Interface mutations in a nanobody designed against an Aha1-like domain

The target was the Activator of Hsp90 ATPase homologue 1/2-like C-terminal domain-containing protein from Alphaproteobacteria.

Target sequence: MTDTTIRKSVFLAAPKSRVWEFLSKAELLGKWFHPAQHDLVQGEDYVLTSQKDGDRMCWGTVEKADPTDYMKWSFTVGPLNGAMTTVEWFLEDTAGGTRLSLAHSGLPEGSDGYGLVMALDKGWHGFLANLHDMD

Starting nanobody, numbered sequentially along the chain: DVQLVESGGGLVQAGGSLRLSCAASGFTIYDYYMYWGRQAPGKGREWVSDIQKGSDQTYYASSVKGRFTISRDNAKNTLYLQMNNLKPEDTALYYCVKRTWTLPLEKTTVWGQGTQVTVSS

The predicted pose of the binder on its target:
Amino acid sequence: MTDTTIRKSVFLAAPKSRVWEFLSKAELLGKWFHPAQHDLVQGEDYVLTSQKDGDRMCWGTVEKADPTDYMKWSFTVGPLNGAMTTVEWFLEDTAGGTRLSLAHSGLPEGSDGYGLVMALDKGWHGFLANLHDMD
Amino acid sequence: DVQLVESGGGLVQAGGSLRLSCAASGFTIYDYYMYWGRQAPGKGREWVSDIQKGSDQTYYASSVKGRFTISRDNAKNTLYLQMNNLKPEDTALYYCVKRTWTLPLEKTTVWGQGTQVTVSS
Repeated sequence: MTDTTIRKSVFLAAPKSRVWEFLSKAELLGKWFHPAQHDLVQGEDYVLTSQKDGDRMCWGTVEKADPTDYMKWSFTVGPLNGAMTTVEWFLEDTAGGTRLSLAHSGLPEGSDGYGLVMALDKGWHGFLANLHDMD
Repeated sequence: DVQLVESGGGLVQAGGSLRLSCAASGFTIYDYYMYWGRQAPGKGREWVSDIQKGSDQTYYASSVKGRFTISRDNAKNTLYLQMNNLKPEDTALYYCVKRTWTLPLEKTTVWGQGTQVTVSS
């Protein structure tokens, strides 16, 4: 039995401090992903909403925040029916910018969960492409 | 046919209270994710509070937590929003929403038309 993990990386032509703002500041997060009600701060619950209709999309707790280096969310969406997953963000300096990496783990296993995992994978790809196209 | 009809809005002084109702027909509200949203003039739609299907688990936007209470009466098939200690920034059209997830990560929604809440200072 193997845990399913979605992994993504994107290069951003911006310093880690700027990339960190796009993960942590409510307004900036909403420009590429979903609006937050307030900035994402370690130890606090968060709710991300839809820009389109205001619905609650994603929620959890900011489990760890090491500014400019690493952030960890507990993370769930409606179709997970209350089951929590883990989203980890890694920021690494590179020549000319920052490599932003995502690991989304704790996802459902087996054939019943496969469709949701594929949908989440596609969603992450699209959102990270939005972030990349903003720089 | 599925319908949601909101009522209970009106003009109220700051610090006052209102109770909004959302009468549902064509489905059983206990079985579905239901939420209250609001929209102030010139602003986007804002999630306010929801109640999970098949349970009493509730969630609140940070701007209303401790002041608003969502509830439902299964016998009347009606969703409620009790709004206490109202502030001028709570002025908005309030609407209820039925949301159903489909697989994969897609949804369908039914909207009420809304009830206006105006909070004077």

All structures and binding outcomes reported here were predicted, and none was measured.

The first mutant, Q52L with Y59M in CDR2, was a predicted regression from the starting design. Q52 had only grazed target R56, and L52 did no more than graze R56, W59, N81 and G82, while M59 kept the tyrosine's packing on target R56 and added W59. Hydrogen bonds also appeared elsewhere, so the contacts did not explain the decline. The start remained the running best.

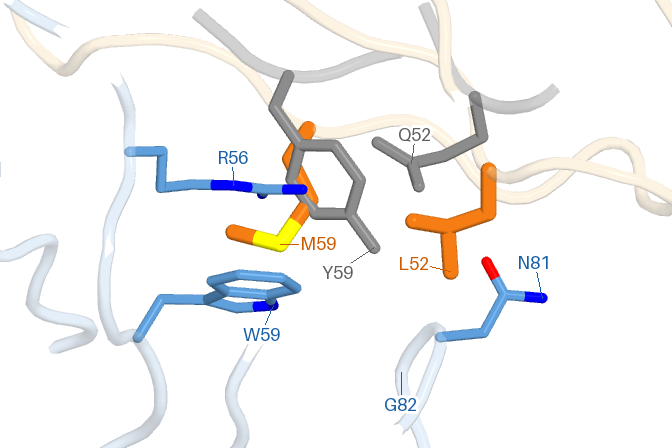
Y59M and Q52L beside target R56, W59, N81 and G82, with old side chains gray, new ones orange and target residues blue. Here and below, any dashes link polar atoms that lie close in one sampled model; some don't hold up in repeat predictions, and the text doesn't count them.

When Y33E, Y35F and Y59M were made together, predicted binding went up, and this mutant became the running best. In CDR1, position 33 gave up its hydrogen bond to target D55, while F35 still lay against that aspartate. M59 again reached target W59 as well as R56. A flexible methionine plausibly suited the tryptophan ring, but the gain belonged to the combination.

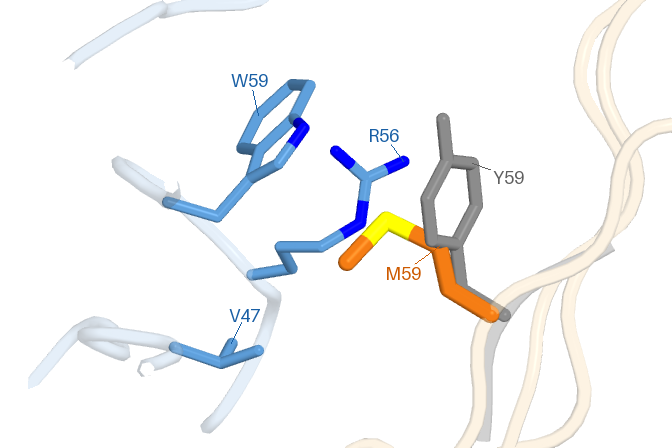
Y59M with target V47, R56 and W59.

Combining F35L, W101R and P104G greatly hindered modelled binding. L35 stayed against target D55, but in CDR3, R101 kept only G78 of the tryptophan's target partners G78 and P79, and G104 lost the proline's contact with target G115. Binder L105 also came away from target P79, L116 and A119, suggesting that the loop had loosened from this nonpolar patch.

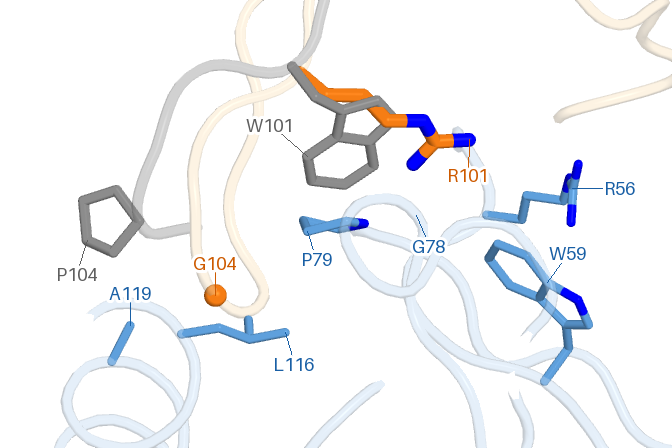
P104G and W101R near target G78, P79, L116 and A119, with the old binder laid onto the new pose.

Following F35N and M59S, predicted affinity decreased sharply from the running best. N35 lost the ring's packing on target D55, and S59 merely brushed target R56, where methionine had covered R56 and W59. New contacts, including a salt bridge from binder K65 to target D45, apparently did not compensate for the smaller, polar side chains.

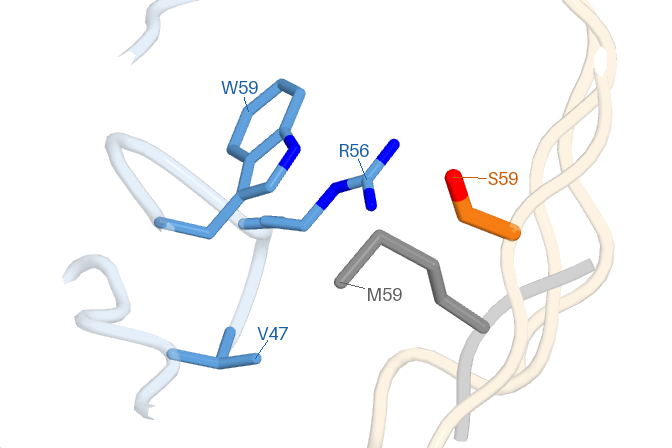
M59S with target V47, R56 and W59.

The single CDR2 mutation D50L greatly weakened the predicted interaction. D50 had formed a salt bridge with target R56, and with leucine there the binder could not be placed reliably. The arginine probably needed a negatively charged partner at this position.

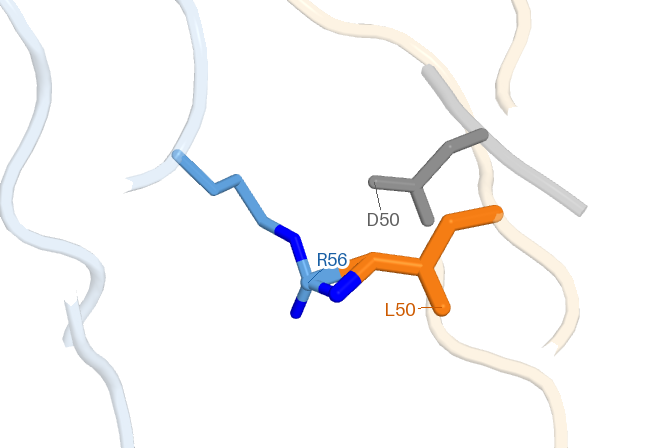
D50L with target R56.

M59I with K107I was a large predicted regression. M59 had rested on target R56 and W59, and K107 in CDR3 had formed salt bridges with target D53 and D55. The mutant complex was too uncertain for contacts to be assigned. Loss of the positive charge was a plausible cause, although the branched residue at 59 may have contributed.

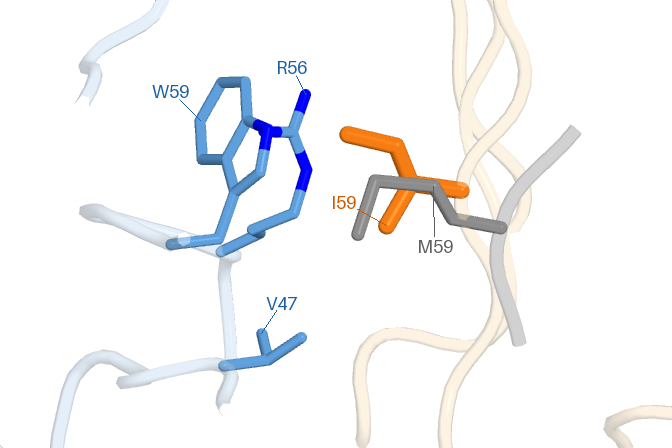
M59I with target V47, R56 and W59.

When R99N was made alone in CDR3, computed binding went down steeply. R99 had paired with target D55 while sitting close to the like charge of target R56, and the mutant yielded no dependable binding geometry. The salt bridge therefore seemed to be worth more than any relief from repulsion.

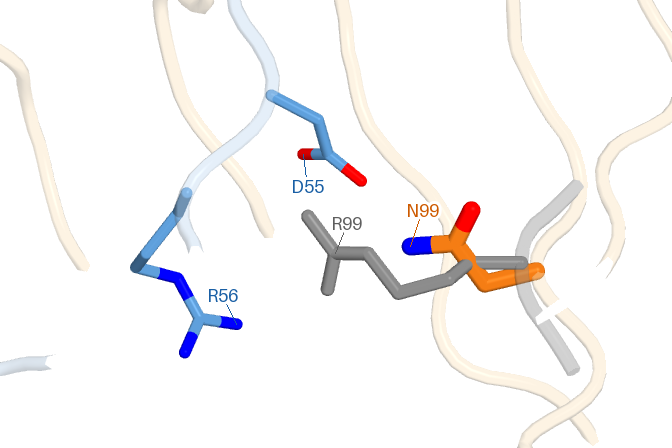
R99N near target D55 and R56, with the mutant laid onto the earlier design's pose.

P104N was predicted to be roughly binding-neutral and was not carried forward. Proline's packing on target G115 gave way to light contact with G115, L116 and A119. Binder W101 gained target M57, and binder L103 formed a backbone hydrogen bond with target L116, which may have offset the loss.

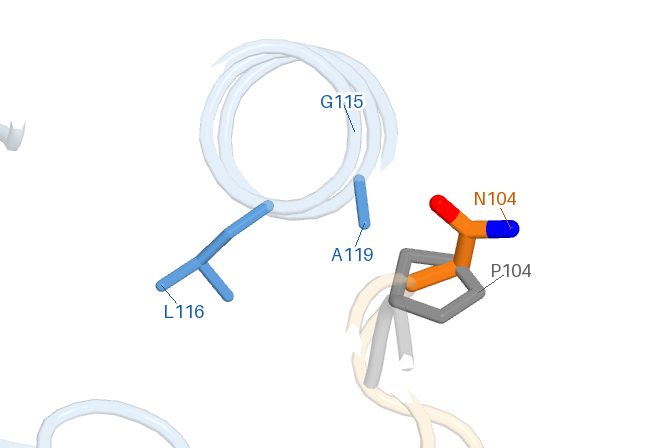
P104N with target G115, L116 and A119.

Following M59P, L105T and K107R, expected affinity decreased. P59 retained target R56 but lost W59. L105 had nestled among target V77, P79, L116, A119 and L120, whereas the smaller, polar T105 only skimmed target M57. R107 preserved the salt bridges to target D53 and D55, so lost nonpolar packing was the likelier cause, though binder S62 also lost its hydrogen bond to target Q37.

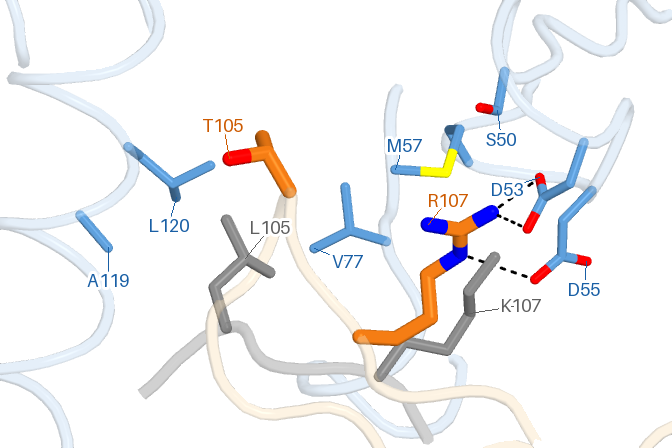
K107R and L105T near target D53, D55, M57, V77, A119 and L120.

E33F with F35Y greatly weakened the modelled interaction. E33 had made no stable contact and F35 had lain against target D55, but the mutant could not be positioned with confidence. The contacts offered no explanation, though an aromatic ring at 33 may have been less welcome than a carboxylate.

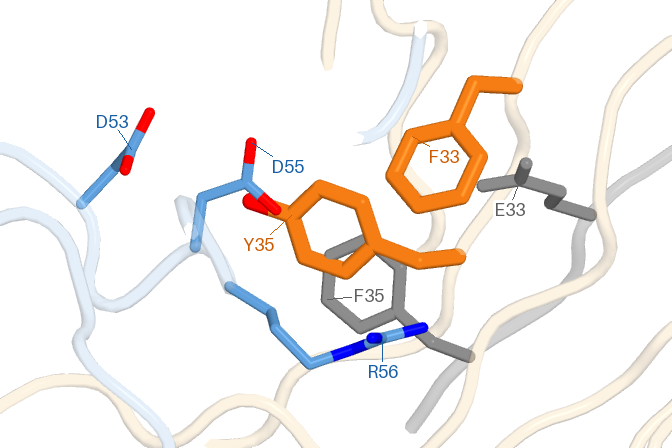
F35Y and E33F with target D53, D55 and R56.

Q52D, P104I and K107Y together were a large predicted regression. Q52 had brushed target R56, P104 had rested on target G115, and K107 had bridged target D53 and D55. No trustworthy complex emerged for the mutant. As with K107I, the two aspartates had lost a positive partner, a likely cost that could not be separated from the other mutations.

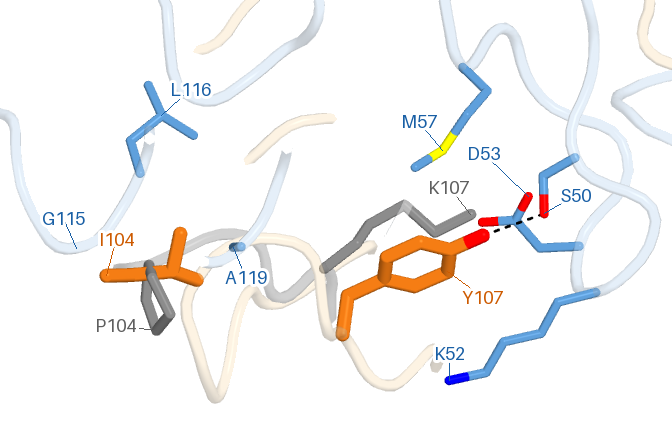
K107Y and P104I near target D53, M57, G115, L116 and A119.

When F35Y and L103H were made together, predicted binding went up, and this mutant became the running best. Y35 packed against target D55 as phenylalanine had, and CDR3 position 103 made no lasting contact before or after, leaving the gain unexplained. Because Y35 was tolerated here, E33F seemed the likelier liability in their earlier pairing.

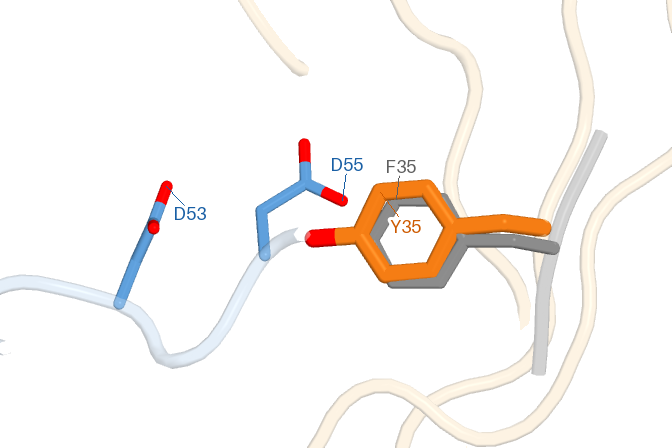
F35Y with target D53 and D55.

Q52L alone helped modelled binding and was carried forward into the running best. Where glutamine had only grazed target R56, leucine settled against target W59 and N81, plausibly giving the tryptophan a nonpolar neighbor. Binder E33 gained a salt bridge with target R56, and binder K53 gained packing and a backbone hydrogen bond with target N81. The first mutant had also carried L52 and M59 but had fared poorly, so the benefit apparently depended on E33, H103 or both.

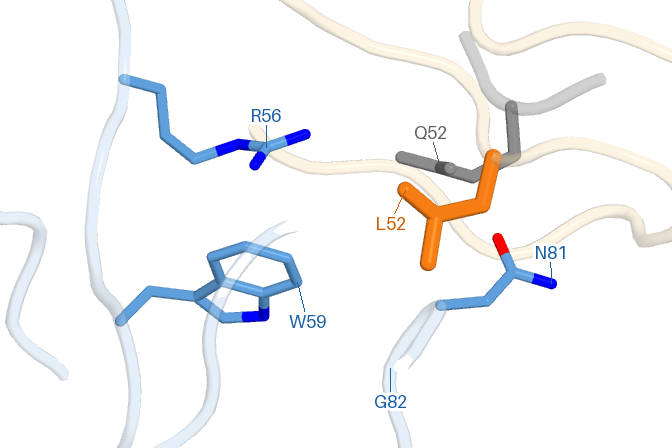
Q52L with target R56, W59, N81 and G82.

Following K53T and R99Y, computed affinity decreased sharply. T53 kept the backbone hydrogen bond to target N81 but lost the lysine's packing there. Y99 lay against target D55 and hydrogen-bonded to it in place of the salt bridge. Taken with R99N, this suggested that a neutral polar group could not replace the charge, although K53T may have shared the blame.

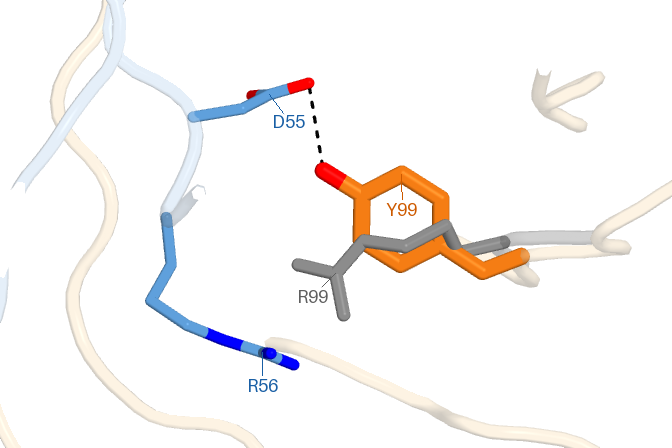
R99Y with target D55 and R56.

M59Y, a return to the starting residue, greatly weakened the predicted interaction. Y59 covered target R56 and W59 as methionine had, and even added a hydrogen bond to W59. However, binder L52 lost its packing on target W59, and binder E33 lost its salt bridge with target R56. The bulkier ring probably made its own contacts at its neighbors' expense.

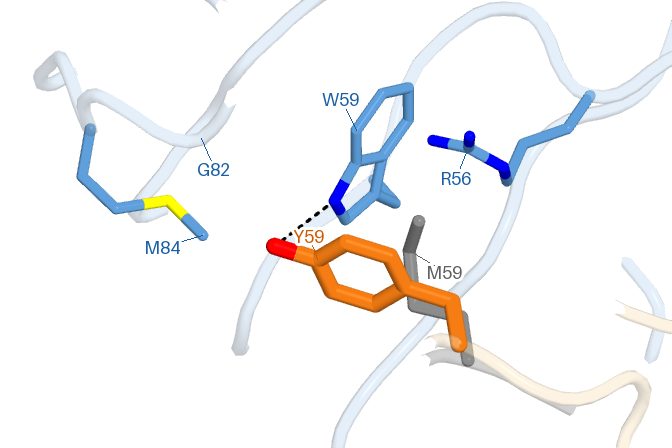
M59Y with target R56, W59, G82 and M84.

M59Y with R99I was a large predicted regression. Y59 kept only W59 of the methionine's two target partners, and binder L52 again came away from that tryptophan. I99 made no lasting contact in place of the salt bridge to target D55, and binder W47 also lost its packing on that aspartate. Both mutations probably contributed.

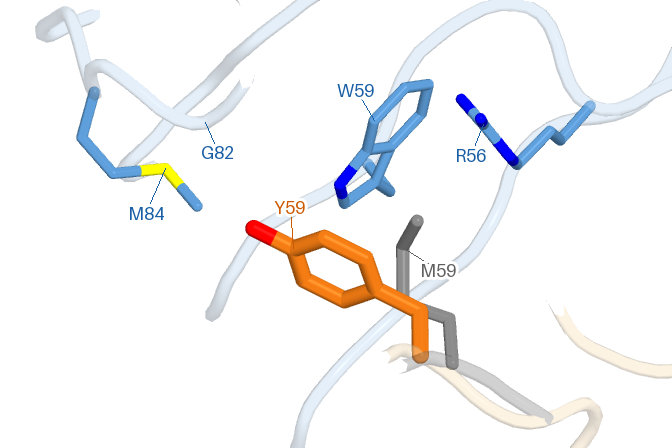
M59Y in the double mutant, with target R56, W59, G82 and M84.

When D50E and W101I were made together, expected binding went down steeply. E50 retained the salt bridge with target R56, but the longer side chain brought its charge close to target D55. I101 lost the tryptophan's hold on target G78 and P79. Binder L52 also lost its packing, and binder K53 its hydrogen bond to target N81. Charge repulsion, loss of the large ring or both could have been responsible.

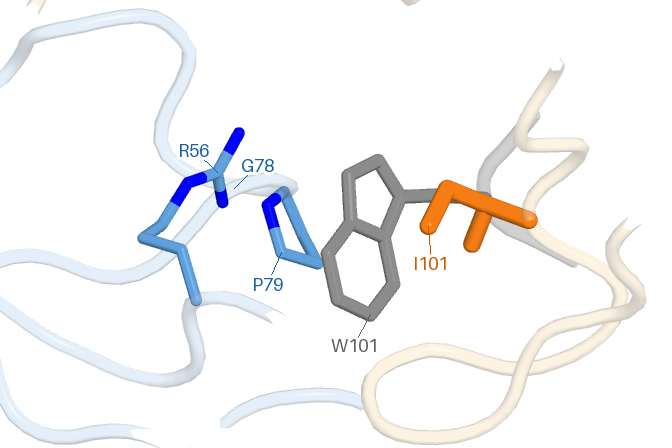
W101I with target R56, G78 and P79.

The best design overall was the mutant in which Q52L was added alone. It carried Y33E, Q52L, Y59M and L103H relative to the start, with position 35 back at tyrosine. It was predicted to bind far better than the starting design, and its interface was modelled with confidence.

Final sequence: DVQLVESGGGLVQAGGSLRLSCAASGFTIYDYEMYWGRQAPGKGREWVSDILKGSDQTMYASSVKGRFTISRDNAKNTLYLQMNNLKPEDTALYYCVKRTWTHPLEKTTVWGQGTQVTVSS

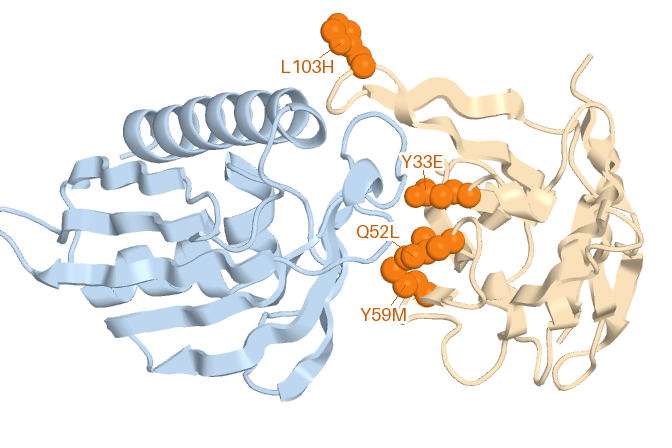
The final complex, with the target pale blue, the binder pale orange and side chains that differ from the start as orange spheres.

The predictions favored a binder that matched the charges of target D53, D55 and R56. This meant aspartate at binder position 50 for R56, supported by glutamate at 33, arginine at 99 for D55, and a positive side chain at 107 for both aspartates. Around these salt bridges they favored an aromatic ring at 35 against target D55, and leucine at 52 with methionine at 59 against target W59. In CDR3, they favored tryptophan at 101 over target G78 and P79, and leucine at 105 in the nonpolar patch of target V77, P79, L116, A119 and L120. Framework W47 and S62 also contacted the target but were never varied, and position 104 tolerated asparagine. The clearest changes to avoid were loss of charge at binder position 50 or 99, and tyrosine at 59 alongside L52. Neutral residues at 107 and replacements for W101 or L105 were also disfavored, although these were seen only in combination with other mutations.